The target is UPF0213 protein DVU_3309 from Nitratidesulfovibrio vulgaris.

Target sequence: MPNGKADEVWFVYLLRCADGTLYCGVTNNIERRLTQHHRGRGARYTRGRAPFILLGHAPFPGRGEAQRVEYRIKRQPTDQKLACLATIGGDAFVAGALQSAPAEGITWNP

Starting antibody Fv: VH: QVQLVQSGAEVKKPGASVKVSCKAFGYTFTDSAIHWVRQAPGQGLEWVGWINPDSGGTNYAQKFQGRVTMTRDTSISTAYMELSRLRSDDTAVYYCARLMFTLNTLDIWGQGTMVTVSS VL: DIQMTQSPSSVSASVGDRVTIACRASESIFNALNWYQQRPGKAPQLLIYAASRLQSGVPSRFSGSGSGTDFTLTINSLQPEDFATYYCQQIYRWPLTFGGGTKLEIK

Structure prediction before any mutation:
């Protein structure tokens, strides 16, 4: 059941864990959720399984739709999960890194 | 400034061990995995493995299983890589690098530590 | 393990030239591909991530493209500082693997 007055964008995402296994999750704030996983505050399954690789994510209208997509992806064989998310997300699917690059103290020095 | 600073060059005989250090500055050491990558003279880059500085957990490339040990000391923000039973083909520059999780990048590299293994 | 094959292994070019370097993965890695530049005697430096995104501060003459198994790095209007070795690297699954490198030399 949606929890807001207007459908909020929810993301379905896939992580590769330290042991090589995949984790599929949903969130309405992808950056905050990834920070939680990184610091061991994510899901019970991902606790102690850092470092992660962010394999991809896609936005969906509302929590319910994202959870239905999550369910479909979890049922896929491991080697098909990312492809499945990419198909369902279509043009909105983002493989790999988050869209925005954070500001860092790193200077390009040829 | 964010940087990784490594220990100095080492010369070793075959059969010995070497331990290279990598000290982190300018960021929270336990927030990012430290990866080790080596490069033999005139050759390409070869991944050795990673350590999670928070948990101490590790993952090693199969080629190094049984010979490499990665550790850390969080009180001084330092990661270590120890390679045992050295052979002449272990001669290489050994780099540490930080993994930036949200971008999936090795975005900060140490200056490298030359390890020379010779009779 | 995912094997990364770079071509060519070396290329000679002049300042101002356009150069394209290829990288092929042994299986699909989507866009989980990084490019690094390494100057002689220096550590590698991140250039491009997610196949096509420039790291902060990297000059716009660098661009990356591709997805799946076939990727390219393009350098437009080469500058003297671009003569270096370039490595692709997959970050799709452990173990991380690098291409063999492409050395870009002054003609």
């Amino acid at each position: 059941m949606p929890n807001g007055k207007a459908d909020e964008v929810w993301f379905v995402y896939l992580l590769r864990c330290a042991d090589g296994t995949l984790y599929c999750g949903v969130t309405n704030n992808i950056e905050r959720r990834l920070t939680q996983h990184h610091r061991g505050r994510g899901a019970r399954y991902t606790r102690g399984r850092a470092p992660f690789i962010l394999l991809g994510h896609a936005p969906f209208p509302g929590r319910g739709e994202a959870q239905r997509v999550e369910y479909r992806i979890k049922r896929q064989p491991t080697d098909q999960k990312l492809a499945c998310l990419a198909t369902i997300g279509g043009d909105a699917f983002v493989a790999g890194a988050l869209q925005s690059a954070p500001a860092e103290g790193i200077t390009w020095n040829p | 400034q964010v940087q990784l600073v490594q220990s100095g060059a080492e010369v070793k005989k075959p059969g010995a061990s070497v331990k290279v250090s990598c000290k982190a500055f300018g960021y929270t050491f336990t927030d990012s995995a430290i990866h080790w990558v080596r490069q033999a003279p005139g050759q390409g880059l070869e991944w050795v493995g990673w350590i999670n500085p928070d948990s101490g957990g590790t993952n090693y490339a199969q080629k190094f299983q049984g010979r490499v040990t990665m550790t850390r000391d969080t009180s001084i923000s330092t990661a270590y890589m120890e390679l045992s039973r050295l052979r002449s083909d272990d001669t290489a520059v050994y780099y540490c690098a930080r993994l930036m999780f949200t971008l999936n990048t090795l975005d900060i590299w140490g200056q490298g530590t030359m390890v020379t293994v010779s009779s | 393990d995912i094997q990364m094959t770079q071509s060519p292994s070396s290329v000679s070019a002049s300042v101002g030239d356009r150069v394209t370097i290829a990288c092929r993965a042994s299986e699909s890695i989507f866009n989980a591909l990084n490019w690094y530049q390494q100057r002689p005697g220096k550590a590698p430096q991140l250039l491009i991530y997610a196949a096509s995104r420039l790291q902060s501060g990297v000059p716009s003459r660098f661009s990356g493209s591709g997805s799946g198994t076939d990727f390219t790095l393009t350098i437009n209007s080469l500058q003297p500082e671009d003569f270096a070795t370039y490595y692709c690297q997959q970050i799709y699954r452990w173990p991380l693997t690098f291409g063999g490198g492409t050395k870009l030399e002054i003609k």

Every structure here is predicted, and every verdict on binding is computed from those structures, not measured.

Round one makes two mutations, L103→R in the heavy chain (HC) and A32→L in the light chain (LC), and the modelled interaction gets stronger. Numbering is sequential along each chain, and residues without HC or LC are the target's. HC L103 rests against A97 and A101; arginine keeps the A97 contact and hydrogen-bonds to the A101 backbone. LC A32 has no consistent partner, whereas leucine reaches L55 and G96, plausibly filling a nonpolar gap. We can't divide the credit, and both mutations enter the parent, our best design so far.

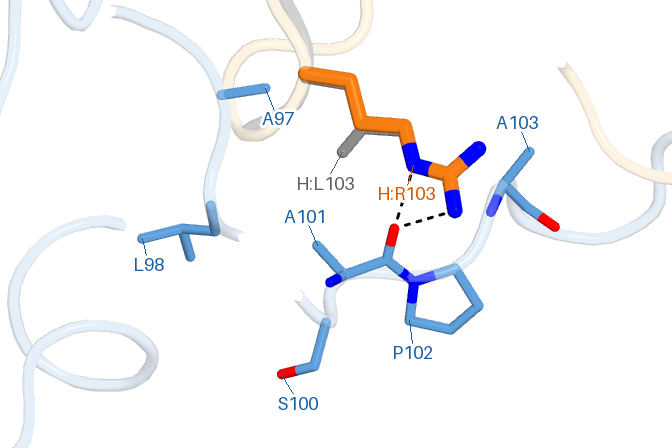
HC L103→R beside target residues including A97 and A101, with the old side chain gray, the new one orange and the target blue. The close-ups each come from a single predicted structure, whose polar contacts are dashed; the text follows the consensus of the predictions, so the two can differ.

Round two tries HC D31→N, which is predicted to be harmless, with no gain. The backbone hydrogen bond to H38 survives, but the neutral amide gives up the salt bridge to R39. That charge pair seems dispensable, and the parent stays.

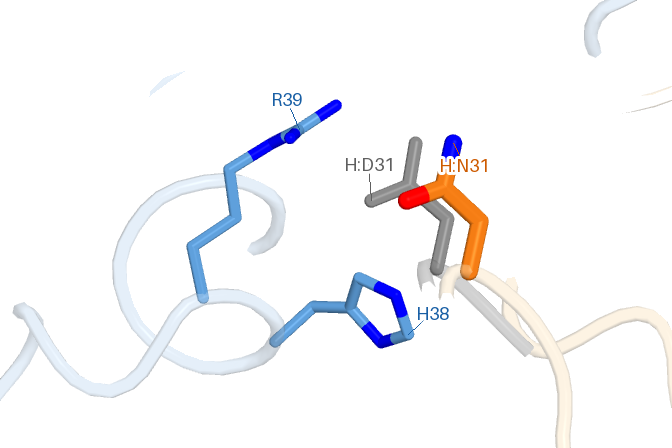
HC D31→N with target H38 and R39.

Round three combines HC D31→N, LC F30→Y and LC R93→Q, and ranks level with the parent. This time the asparagine hydrogen-bonds to R39, while tyrosine bonds to the A83 backbone and glutamine lies against R16 as arginine does. HC F101 loses some hydrophobic contacts, perhaps offsetting the new bonds. Nothing carries forward.

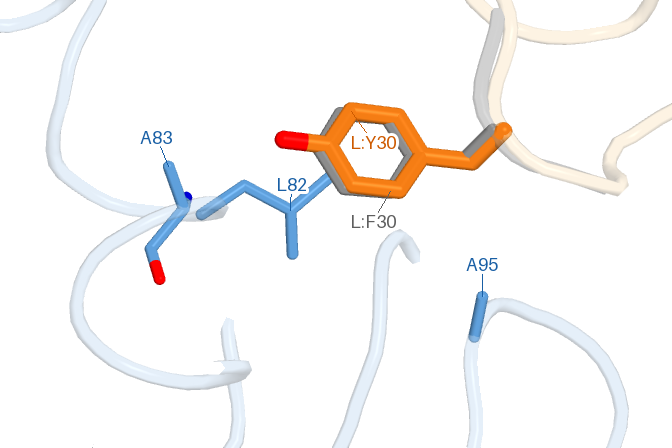
LC F30→Y with target L82, A83 and A95.

Round four takes LC F30→Y alone, and the prediction hardly moves. Either ring leans on L82, and the hydroxyl replaces a nonpolar contact with A83 by a hydrogen bond to its backbone. It looks like an even trade, so phenylalanine stays.

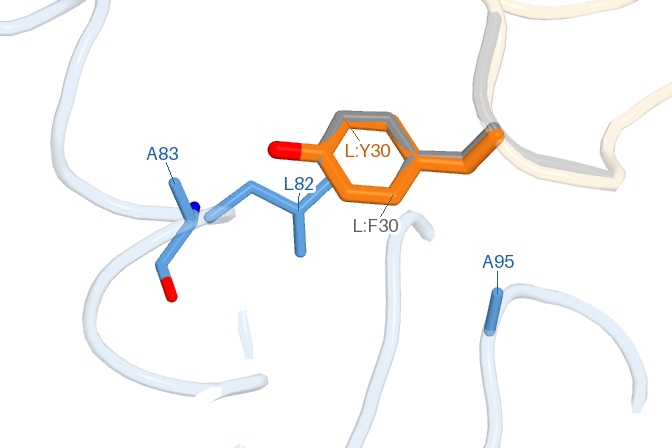
LC F30→Y on its own, near target L82, A83 and A95.

In round five, HC R103→Q, LC I91→L and LC R93→Q together tie with the parent in the prediction. HC Q103 leaves A97 and A101 to hydrogen-bond with S100 and the L98 backbone, so this stretch seems to offer alternative polar partners. LC L91 still meets I53, and LC Q93 still meets R16. We keep the parent.

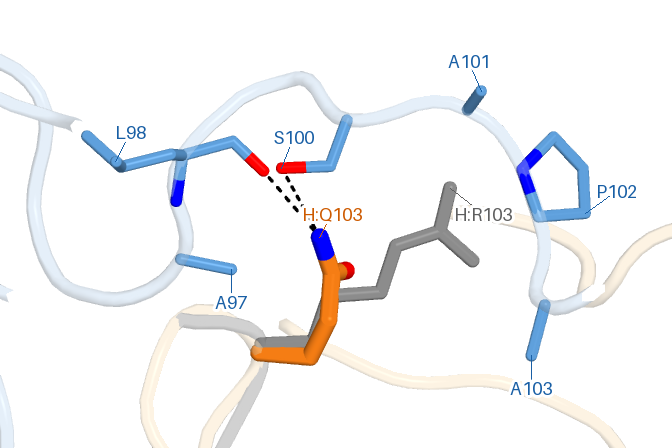
HC R103→Q among target residues including A97, L98, S100 and A101.

Round six is HC I108→Y, and it ranks about the same. Isoleucine touches I106; the larger tyrosine instead lies along T107 and W108 and bonds to the T107 backbone. Meanwhile, LC Q45 loses contact with W108. The target's tail seems to be held differently but no better, and we move on without the mutation.

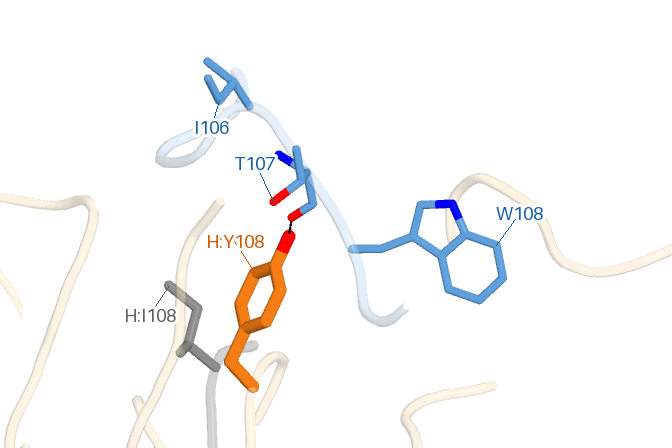
HC I108→Y with target I106, T107 and W108.

Round seven isolates LC R93→Q, with a neutral predicted effect. You might expect a benefit from removing a positive charge beside R16, but both side chains simply rest against it. Any repulsion appears minor, and the parent stands.

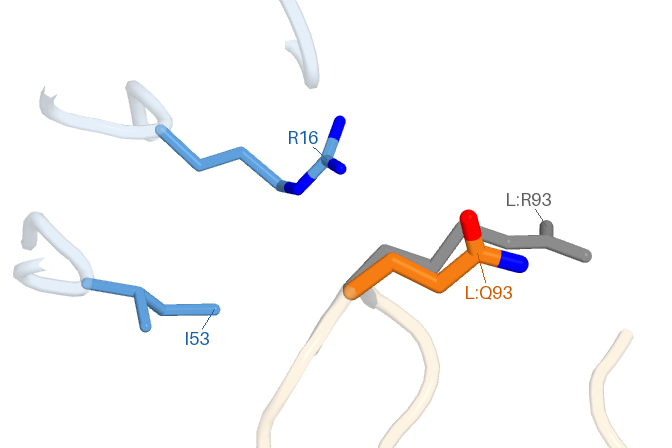
LC R93→Q with target R16 and I53.

Round eight brings HC M100→E, LC F30→I and LC N31→S, and the modelled interaction is about as strong as before. Glutamate loses methionine's contact with A103 and only grazes the tail. Isoleucine keeps L82 but not A83, and the short serine loses the hydrogen bond to the A95 backbone. The binder also shifts and finds contacts elsewhere, which may compensate. None of these is kept.

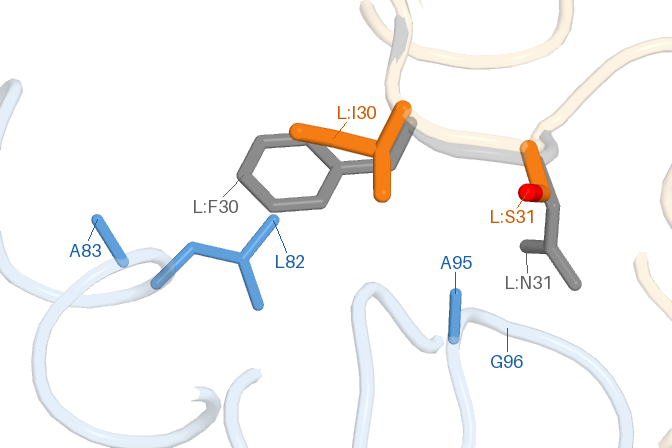
LC F30→I and LC N31→S with target L82, A83, A95 and G96.

Round nine reverses a charge with LC R93→D and comes out even in the prediction. Aspartate does form a salt bridge with R16, but HC F101 loses L15, F52 and I53. An attractive local pairing needn't improve the whole interface, and the parent is unchanged.

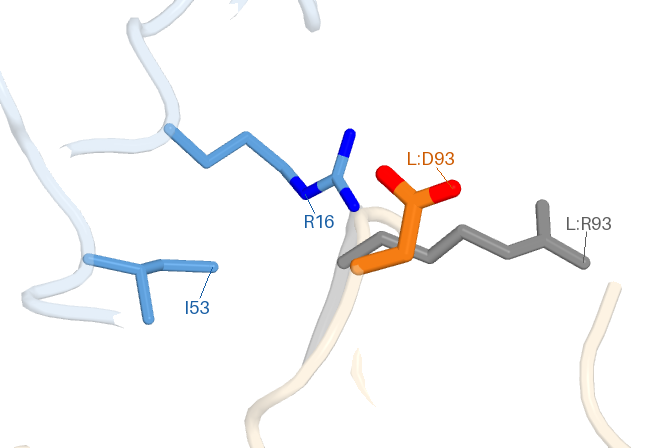
LC R93→D with target R16 and I53.

Round ten pairs HC D31→N with HC A33→G, and the ranking holds steady. Asparagine hydrogen-bonds to R39 but lets go of H38. Glycine, lacking alanine's methyl group, loses P51 and merely brushes H38. These losses seem tolerable, but the pair isn't adopted.

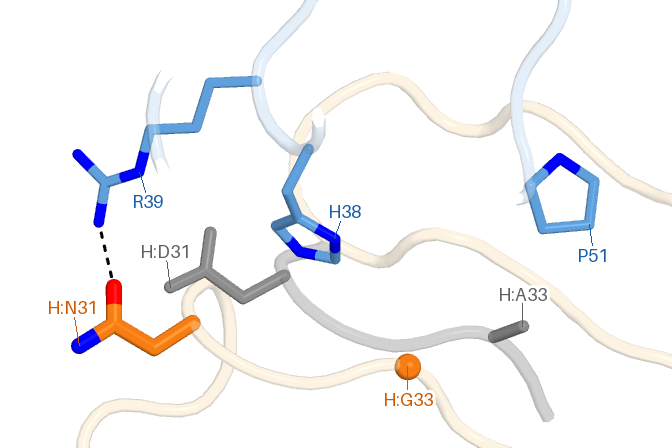
HC D31→N and HC A33→G with target H38, R39 and P51.

Round eleven introduces HC I108→K, LC R53→A and LC Q55→V, a set predicted to be neither helpful nor harmful. Lysine maintains the I106 contact, presumably through its hydrocarbon stem. Alanine gives up arginine's contact with Q99 and its bond to the L98 backbone, while valine gains a nonpolar contact with W108. Gains and losses may cancel, and we stay with the parent.

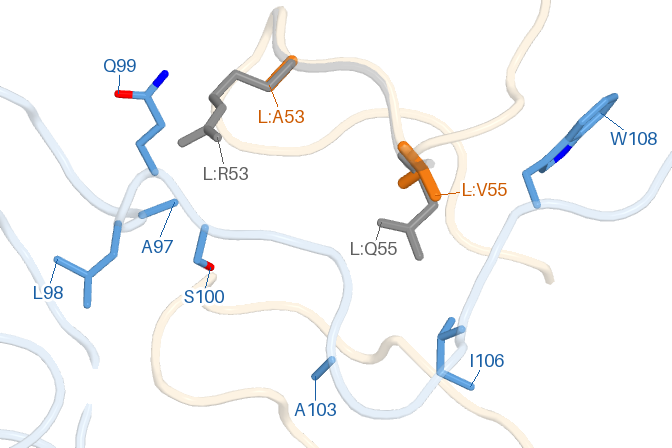
LC R53→A and LC Q55→V near target residues including L98, Q99, I106 and W108.

Round twelve joins HC D31→N, HC M100→S and LC R93→Q, and comes out slightly ahead in the prediction. Asparagine keeps the backbone bond to H38 and swaps the R39 salt bridge for a hydrogen bond. Glutamine stays against R16, and serine loses methionine's A103 contact without finding another, so the contacts don't readily explain the gain. The two amide mutations are each neutral alone, which makes the serine or the combination a candidate, but serine is never tested by itself. All three enter the parent.

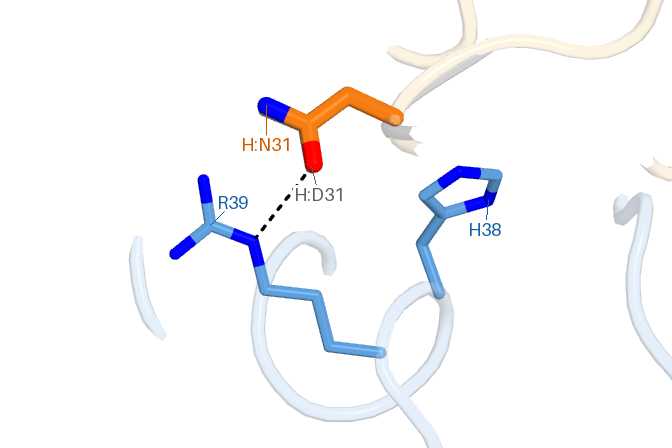
HC D31→N next to target H38 and R39.

Round thirteen applies HC A33→G to this new parent, and it ranks slightly higher. Glycine again gives up P51, but now HC N59 meets that proline, HC W50 moves from A18 to A50, and HC N52 switches its hydrogen bond from the A50 backbone to that of H38. Removing the methyl may let these neighbours settle. Since round ten shows no gain, any such benefit seems to depend on the accompanying mutations. Glycine carries forward.

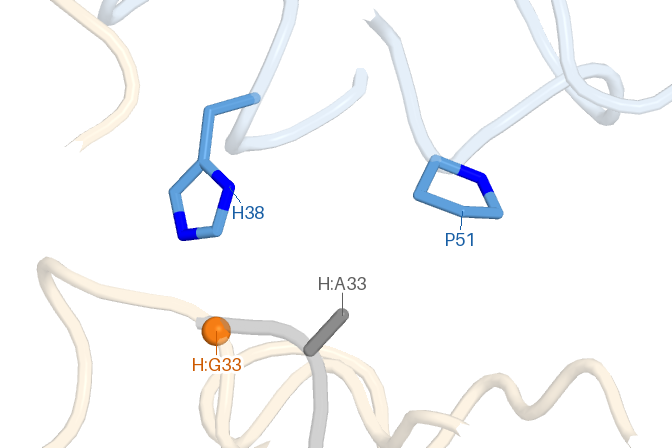
HC A33→G with target H38 and P51.

Round fourteen tests LC Q55→Y, and the modelled interaction is essentially unchanged. Tyrosine preserves glutamine's hydrogen bond to the I106 backbone and lays its ring against I106, T107 and W108. However, LC Q37 loses its hydrogen bond to W108 and LC L32 loses G96, possibly cancelling the benefit. Glutamine stays.

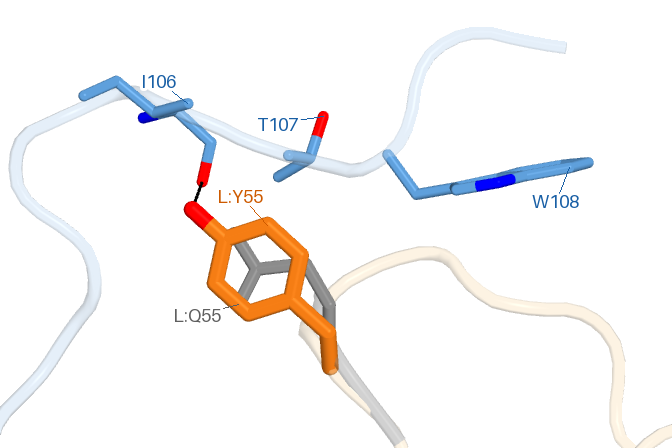
LC Q55→Y with target I106, T107 and W108.

The best design overall is therefore the one from round thirteen, which ranks far higher than the start and has a confidently predicted interface. It carries HC D31→N, HC A33→G, HC M100→S, HC L103→R, LC A32→L and LC R93→Q.

Its sequence is: VH: QVQLVQSGAEVKKPGASVKVSCKAFGYTFTNSGIHWVRQAPGQGLEWVGWINPDSGGTNYAQKFQGRVTMTRDTSISTAYMELSRLRSDDTAVYYCARLSFTRNTLDIWGQGTMVTVSS VL: DIQMTQSPSSVSASVGDRVTIACRASESIFNLLNWYQQRPGKAPQLLIYAASRLQSGVPSRFSGSGSGTDFTLTINSLQPEDFATYYCQQIYQWPLTFGGGTKLEIK

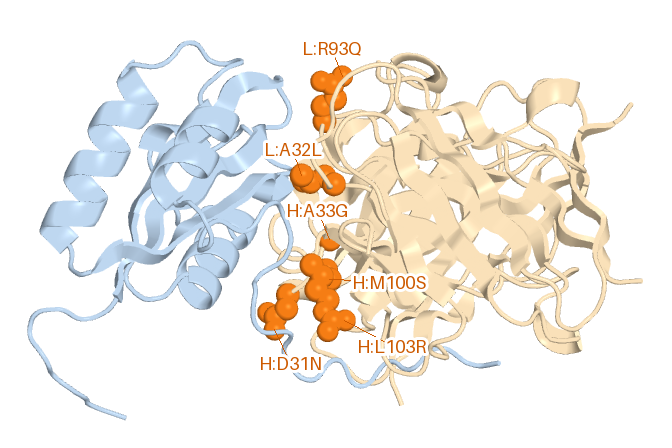
The whole final complex, with the target pale blue, the binder pale orange and side chains that differ from the start as orange spheres.

So what does this target want? The predictions favor aromatic and aliphatic side chains over its nonpolar patches: HC W50 and LC W94 around P51, HC F101 on L34 and F52, LC I91 on I53, LC Y92 on L55, and LC F30 on L82. They also feature hydrogen bonds to its backbone, from HC T102 to L98 and HC N104 to L54, and a salt bridge from HC R98 to E104. Framework residues, including LC L47, LC V58 and LC P59, cradle W108. Most of these positions are never varied, so their importance is inferred from contacts.

The clearest predicted gain comes from a long polar side chain at HC 103 together with a larger hydrophobic one at LC 32. The leucine still touches L55 and G96 in the final model, while the arginine ends up against E104. Small residues at HC 33 and HC 100, alongside neutral amides at HC 31 and LC 93, are favored slightly and in combination.

No round ranks plainly lower, so what to avoid is mostly misplaced expectation. The predictions give no reason to insist on salt bridges to R16 or R39, or to add tyrosines against the target's tail simply because they make more contact.